Side-chain swaps in a minibinder against a DUF1273 domain

The target was a bacterial DUF1273 domain-containing protein.

Target sequence: MSTCFFIGHREAPDSLLPKLSAEIERHITEYGVTEFVVGRYGRFDSLAAKCVKAAKKRHPGVTLTLLLSYHPYDRPTPTPPGFDGTFYPPGMETVPKRAAIVRANRYMVNHSDYLIAYAWHPASNARELVEYAQKRGKCRNIKITVLPSERKTL

Starting binder sequence: QSYMEKALEFFEKVLEIFEKNKDKGFKLSDDEIEELEKEFGKDDISKDFLFMLFFYLQEDDPEKMFKDFKKFYEELKEEFKRRQ

The predicted pose of the binder on its target:
């Protein structure tokens, strides 16, 4: 059982969909990924969820999980359609609310086998999380796929 | 204003729009979605509900979305009263 997590910018173009879909398919068929986990904090997360939902139709053993950064008792949230459930990481009891999203993402980086990222902006939170994942790769052997930015024309 | 109060406010507004569109299959117009973004897009907690709405819109099943939101809203309202 292998898990793939997503980290990406709050803004992301629909033009990513073909490559994102192809990478998700490759992660299922070549790497044996069975569980995909996505947050809900930007457009990239939305695109990733859309692609995984489509892939689940082709691959019935694949699941899609919504990452929760806040305890569901404190912040009740519906499970959106197409999701198989939600996940709230352990060890969040003393985390200040302002740090909850970052700490939940770091937990996933430390406990996932694969990361698909859209993090081209050098000073962004998404870029910092990818760099964190790269450092932790020595401890976790995480395989990171970074999707390119196509902002070559201004 | 607490997280649950903000959630109740958001879902009440969305359900009002759904009810207005009942005879049109519950479908939300682009203008109605923009109104929600303007009203709820400035607050971090309310933005989380907007992203949740976008997950639902991906399914293109507005009647099911209405039923799911109504059920969640009723359960949330009951839970909010219990915590008082």
């Amino acid at each position: 059982m292998s898990t793939c997590f997503f980290i990406g910018h709050r803004e992301a173009p629909d033009s990513l969909l073909p490559k994102l879909s192809a990478e998700i398919e490759r992660h299922i068929t070549e790497y044996g990924v069975t569980e995909f986990v996505v947050g809900r904090y930007g457009r990239f997360d939305s695109l990733a969820a859309k692609c995984v939902k489509a892939a689940k139709k082709r691959h019935p053993g694949v699941t899609l999980t919504l990452l929760l950064s806040y305890h569901p008792y404190d912040r009740p949230t519906p499970t959106p359609p197409g999701f198989d459930g939600t996940f709230y990481p352990p060890g969040m009891e003393t985390v200040p609310k302002r740090a909850a999203i970052v700490r939940a993402n770091r937990y996933m980086v430390n406990h996932s086998d694969y990361l698909i990222a859209y993090a081209w902006h050098p000073a962004s939170n998404a870029r910092e999380l990818v760099e964190y994942a790269q450092k932790r790769g020595k401890c976790r052997n995480i395989k990171i796929t970074v999707l390119p930015s196509e902002r070559k024309t201004l | 204003q607490s997280y649950m109060e903000k959630a109740l406010e958001f879902f009440e507004k969305v359900l009002e729009i759904f009810e207005k569109n009942k005879d049109k299959g519950f479908k939300l117009s682009d203008d109605e979605i923009e109104e929600l973004e303007k009203e709820f897009g400035k607050d971090d907690i309310s933005k989380d509900f907007l992203f949740m709405l976008f997950f639902y819109l991906q399914e293109d099943d507005p009647e099911k979305m209405f039923k799911d939101f109504k059920k969640f809203y009723e359960e949330l309202k009951e839970e909010f009263k219990r915590r008082q």

All structures and binding outcomes were computed predictions, and none was tested experimentally.

Trial 1 introduced F51H/Y56E into the starting binder, the first parent, and modelled binding fell sharply. On binder helix 3, F51 had rested against target R10, R40, Y41 and G42, whereas the smaller, more polar H51 found no stable partner. E56 kept target P80 and P81 but lost the tyrosine's contact with P78, and binder M52 and F55 came away from P80. Removing both hydrophobic rings probably loosened the helix, although their effects could not be separated.

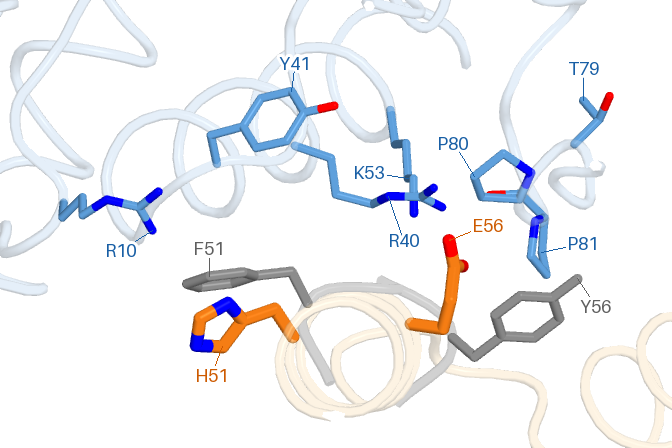
F51H/Y56E near target R10, R40, Y41, P80 and P81, with old side chains in gray, new ones in orange and target residues in blue. These views use one predicted model apiece and draw its polar contacts as dashes; some don't hold up in repeat predictions, and the text doesn't count them.

In trial 2, the binder carrying I45L/Q58A was predicted to underperform the parent by a wide margin. The model could not place it reliably on the target. Both positions lay on helix 3, where I45 had only grazed target R75, but Q58 had hydrogen-bonded to target S46 and K53 and lain against K50. Alanine cannot make those side-chain bonds, so Q58A was the likelier cause.

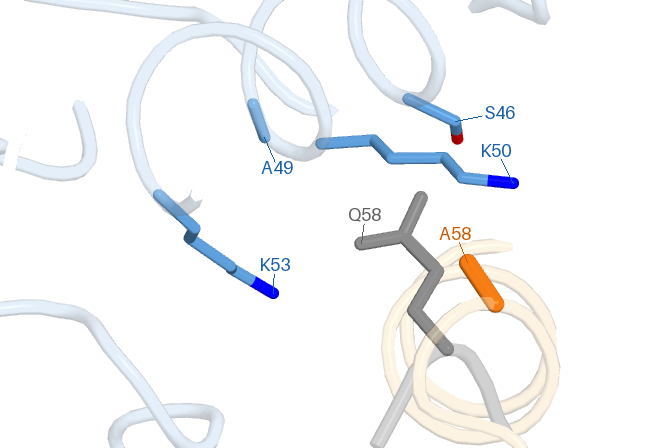
Q58A beside target S46, A49, K50 and K53.

Trial 3 examined F51Q/Q58E, which diminished predicted binding. Q51 traded the ring's broad contact for a hydrogen bond to target S46. E58 lost the bonds to target S46 and K53 and merely brushed K50, while binder F55 left target R40. Glutamate resembles glutamine in shape but lacks its hydrogen-bond donor, which the nearby lysines apparently did not make up for.

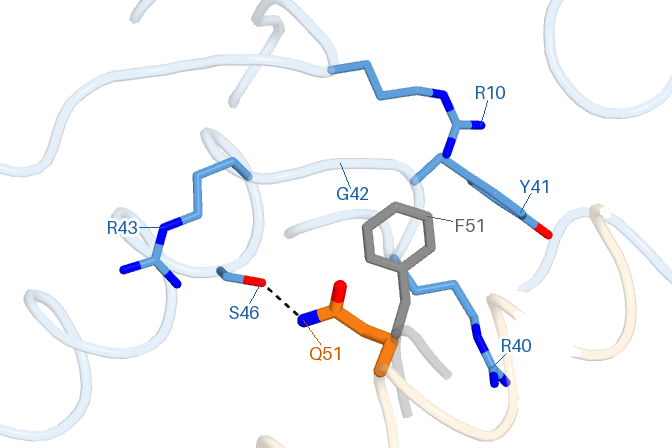
F51Q among target R10, R40, Y41, G42 and S46.

In trial 4, F51Q/E79L was predicted to improve binding, and this variant became the parent. Q51 now lay against target R40, and L79, on helix 4, lightly touched target P76 where the glutamate had grazed Y73. Binder M4 gained contact with P76 and binder D48 a backbone hydrogen bond with R40, although binder Y56 lost target P80. Since trial 3 shared F51Q, the difference between the two came from retaining Q58, adding L79, or both.

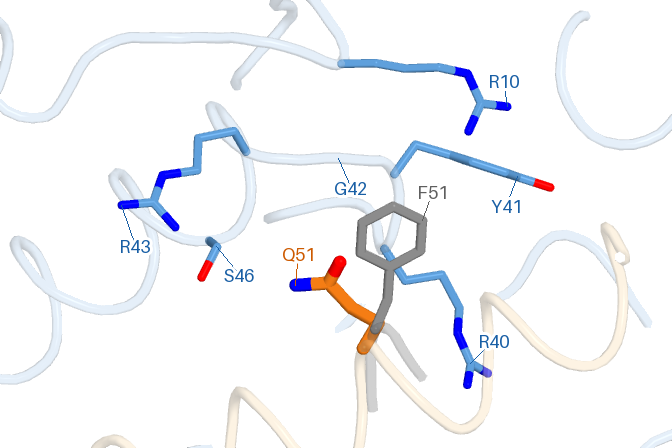
F51Q with target R10, R40, Y41, G42 and S46 around it.

For Y56K/E59Y, in trial 5, the prediction was much worse, with no dependable binding arrangement. In the parent, Y56 and the adjoining loop residue E59 both touched target P81, and E59 formed a salt bridge with target K53. The swaps removed that ion pair and put a positive charge near a lysine-bearing surface, either of which could have been costly.

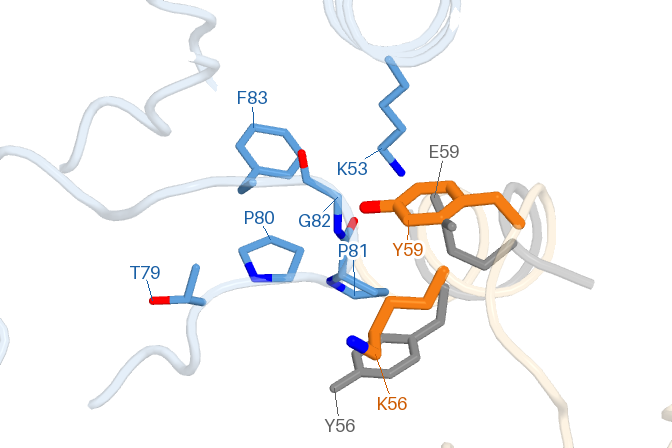
Y56K/E59Y laid onto the parent's pose, near target K53, P80 and P81.

Trial 6 concerned D31E/I45E. The pair helped modelled binding and was carried forward. Where I45 had only skimmed target R75, E45 lay along it and formed a salt bridge, and binder D48 also paired with that arginine. Binder Y3 lost its hydrogen bond to the backbone of target P76. Position 31, on helix 2, had no lasting target contact in either form, so charge pairing with R75 was the more plausible source of the gain.

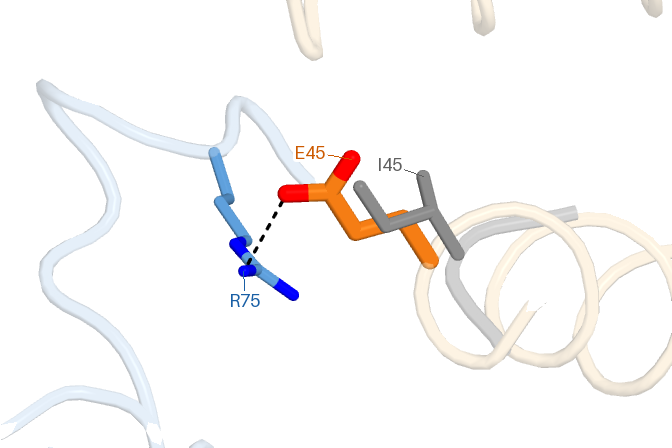
I45E next to target R75.

With Y56F/Q58E, in trial 7, computed binding declined relative to the parent. F56 still met target P81, but E58 kept only its contact with target K50 and gave up the hydrogen bonds to S46 and K53. A new salt bridge from binder D60 to K50 did not compensate. The resemblance to trial 3 suggested that the amide at position 58 mattered.

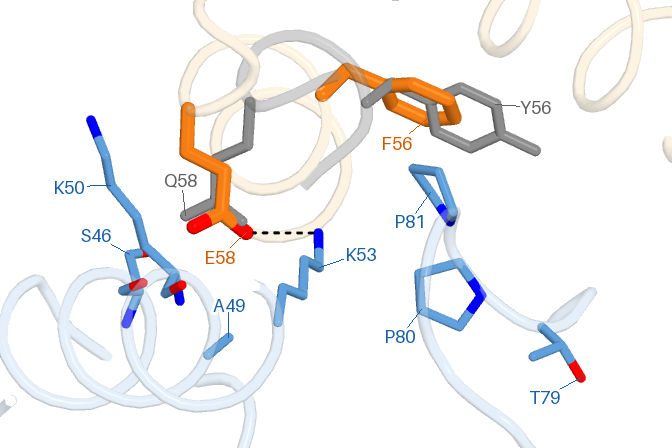
Y56F/Q58E with target S46, K50, K53, P80 and P81.

The trial 8 variant, D48N/L79F, was expected to bind less well than the parent. On helix 3, N48 preserved the hydrogen bonds with target R40 and Y41 but, being neutral, lost the salt bridge to R75. F79 reached both target Y73 and P76, and binder D44 paired with target R10. The lost charge may have outweighed these additions, but the contacts did not settle which swap was responsible.

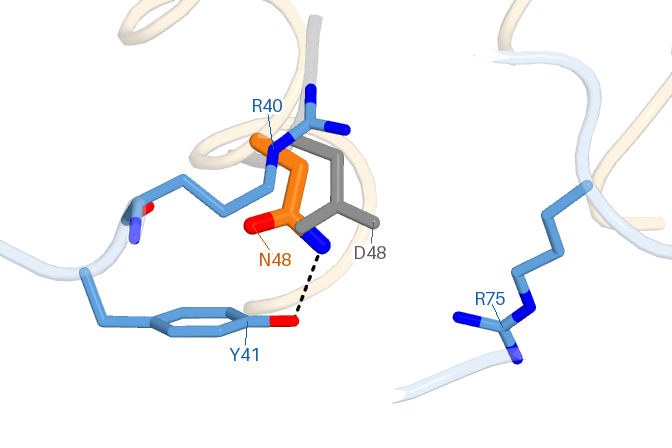
D48N among target R40, Y41 and R75.

Trial 9 tested Y56F/F72W, and predicted binding was reduced. F56 again retained target P81. On helix 4, F72 had covered target P76 and P78, whereas W72 kept P78 and hydrogen-bonded to its backbone but left P76. Binder E59 also lost target P81, despite gains elsewhere. The larger indole may have fitted this proline-rich loop less well, although a cost from Y56F could not be excluded.

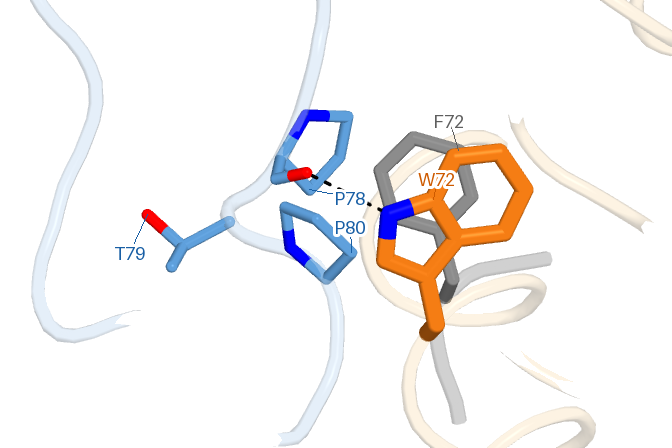
F72W near target P78, T79 and P80, with the parent laid onto the variant's pose.

In trial 10, Y3Q/F55A was predicted to impair binding severely, and no credible complex emerged. Y3, on helix 1, had leaned on target R75. F55, on helix 3, had filled a site formed by target R40, A49, L66, P80 and F83. A methyl group would leave that largely hydrophobic site empty, which made F55A the stronger suspect.

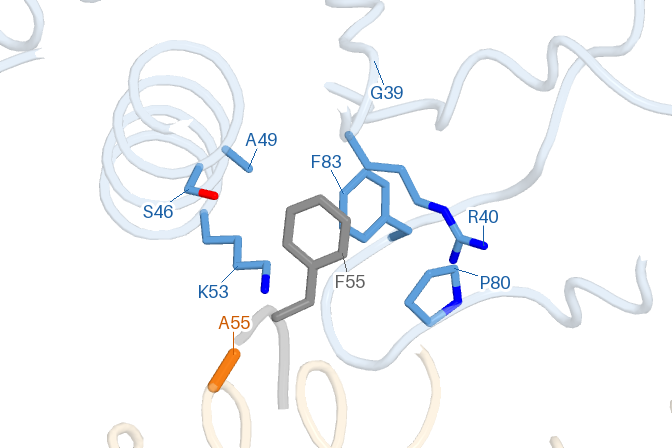
F55A facing target R40, A49, K53, P80 and F83.

The modelled result for M4Y/E45N, in trial 11, was worse. M4, on helix 1, had sat against target P76, while the more rigid Y4 only skimmed Y73, D74 and P76. N45 lost the salt bridge to target R75 and scarcely reached it. This agreed with the inference from trial 6 that an acid suited position 45, though both swaps thinned the interface.

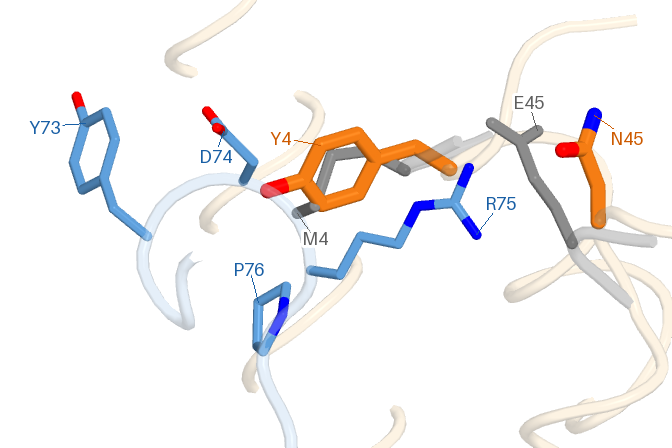
M4Y/E45N alongside target Y73, D74, R75 and P76.

Trial 12 turned to E45A/F72R. The pair greatly hurt predicted binding, and the binder adopted a different pose. A45 had no persistent target contact, and R72 formed salt bridges with target E128 and E131 in place of the phenylalanine's contacts with P76 and P78. Losing both the acid and the ring probably released the binder from the target loop running from R75 to P78.

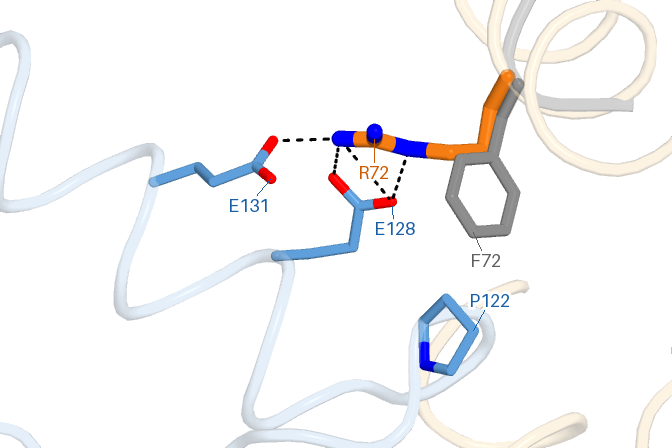
F72R with target P122, E128 and E131, the parent being laid onto the variant's pose.

After D48L/Q58A, in trial 13, modelled binding dropped steeply, and the binder's placement was uncertain. D48 had engaged target R40, Y41 and R75, and Q58 had bonded to target S46 and K53. The swaps thus removed polar side chains from two separate parts of helix 3. As in trial 2, alanine at position 58 accompanied the loss of a reliable pose, so the cost of D48L itself remained unknown.

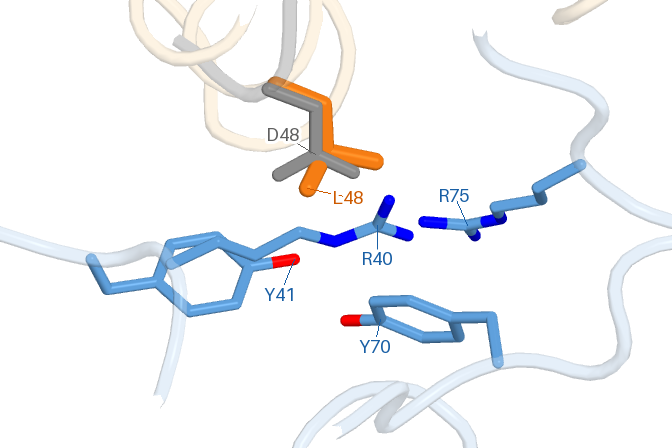
D48L surrounded by target R40, Y41, Y70 and R75.

In trial 14, the binder carrying E32D/Q51M outperformed the parent in the prediction and replaced it. M51 gave up the glutamine's hydrogen bond to target S46 but lay against R40, G42 and S46. Binder M52 gained target R40 and T77, and binder M65 reached target P81, while binder D48 lost its backbone bond with R40 and its salt bridge to R75. Position 32, on helix 2, made no steady contact before or after, so a closer fit by the flexible, nonpolar methionine was the likelier explanation.

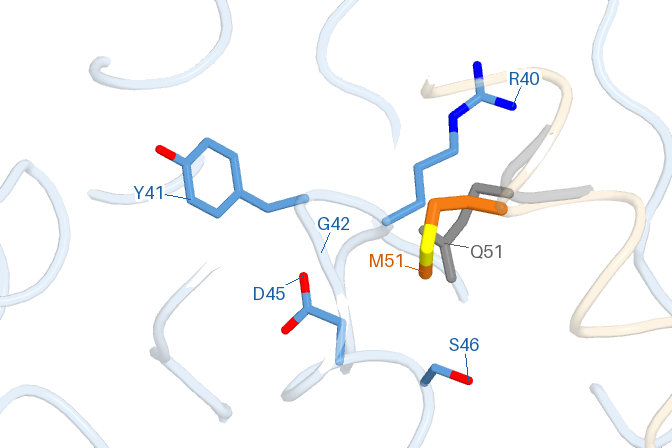
Q51M beside target R40, Y41, G42, D45 and S46.

Trial 15 examined F55I/Q58E, which strongly diminished computed binding. The shorter, branched I55 retained target P80 and F83 but no longer reached R40, A49 or L66. E58 formed a salt bridge with target K53 yet lost the hydrogen bonds to S46, and binder D48, M51 and M52 each shed contact with the target. Hydrophobicity at position 55 and a complementary charge at 58 were apparently not enough without the original side chains' fit.

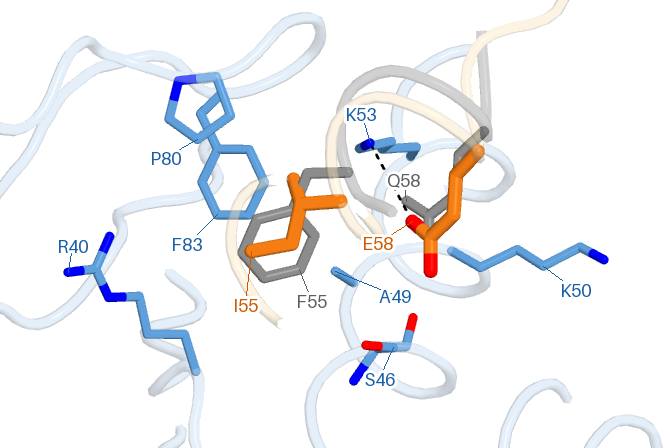
F55I/Q58E with target R40, S46, A49, K50, K53, P80 and F83.

In trial 16, Y56E/F72I was predicted to weaken binding greatly, and the pose shifted. E56 still touched target P81. I72 met target P78 and P81 in place of the phenylalanine's stretch from P76 to P78, and binder D48 and M51 came away from target R40. Aromatic faces often sit well against proline rings, and removing two of them probably let the binder slide.

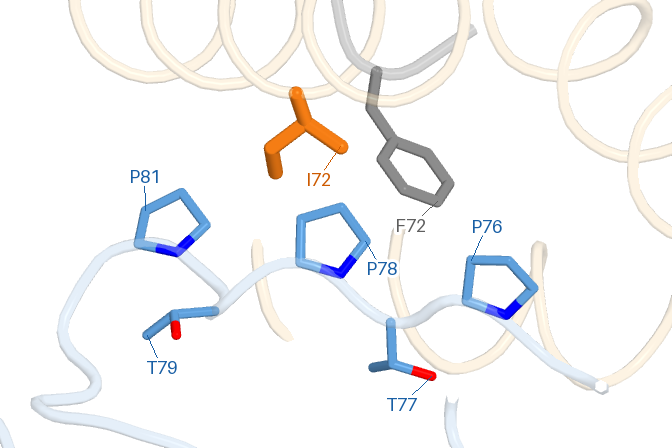
F72I along target P76, T77, P78 and P81.

For Y3K/F72Y, in trial 17, the predicted outcome was far worse. K3 replaced the tyrosine's contact with target R75 by a positive charge close to both R75 and K97. Y72 kept target P76 and P78 and hydrogen-bonded to the P76 backbone, but lost T77. Binder M4 and M65 also lost target P76 and P81, respectively. Charge repulsion was a plausible cause, although the added hydroxyl may have contributed.

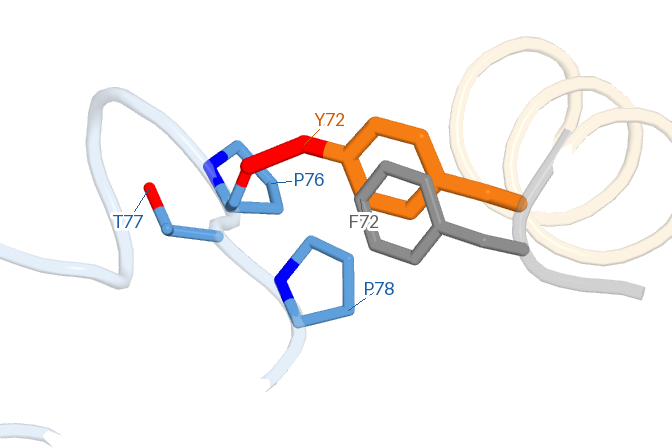
F72Y next to target P76, T77 and P78.

The best design overall was that of trial 14, which differed from the start by D31E/E32D/I45E/F51M/E79L. It was predicted to bind far better than the starting binder, with a confidently modelled interface.

Final binder sequence: QSYMEKALEFFEKVLEIFEKNKDKGFKLSDEDIEELEKEFGKDDESKDFLMMLFFYLQEDDPEKMFKDFKKFYEELKELFKRRQ

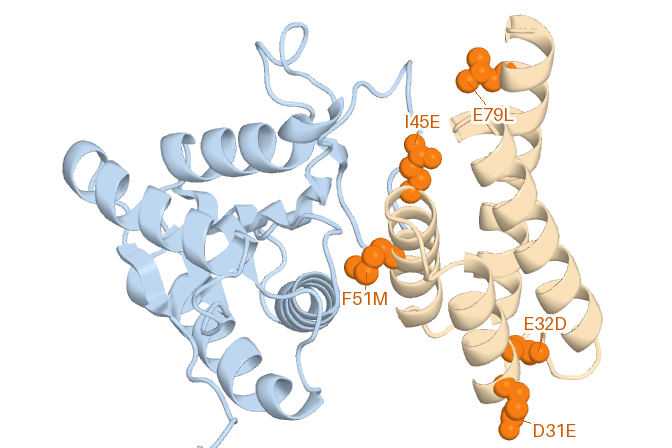
The final complex, with the target in pale blue, the binder in pale orange and the side chains that differ from the start as orange spheres.

Although the paired swaps left individual contributions uncertain, the predictions favored an interface centered on binder helix 3. They favored phenylalanine at position 55 in the site formed by target R40, A49, L66, P80 and F83, flexible methionines at 51 and 52 against target R40, and glutamine at 58 bonding to target S46 and K53. Along the target's proline-rich loop, they favored phenylalanine at 72, tyrosine at 3 and 56, and nonpolar support from binder M4, M65, L76 and L79. Binder acids complemented the basic rim, with E45 at target R75, D44 at R10 and E59 at K53, while D48 was retained against R40.

The predictions disfavored variants with a smaller side chain at 55, alanine or glutamate at 58, or a neutral replacement for the acids at 45, 48 or 59. The same held for lysine at 3 or 56, near the target's own positive charges, and for every replacement tried at 56 and 72, even other aromatics.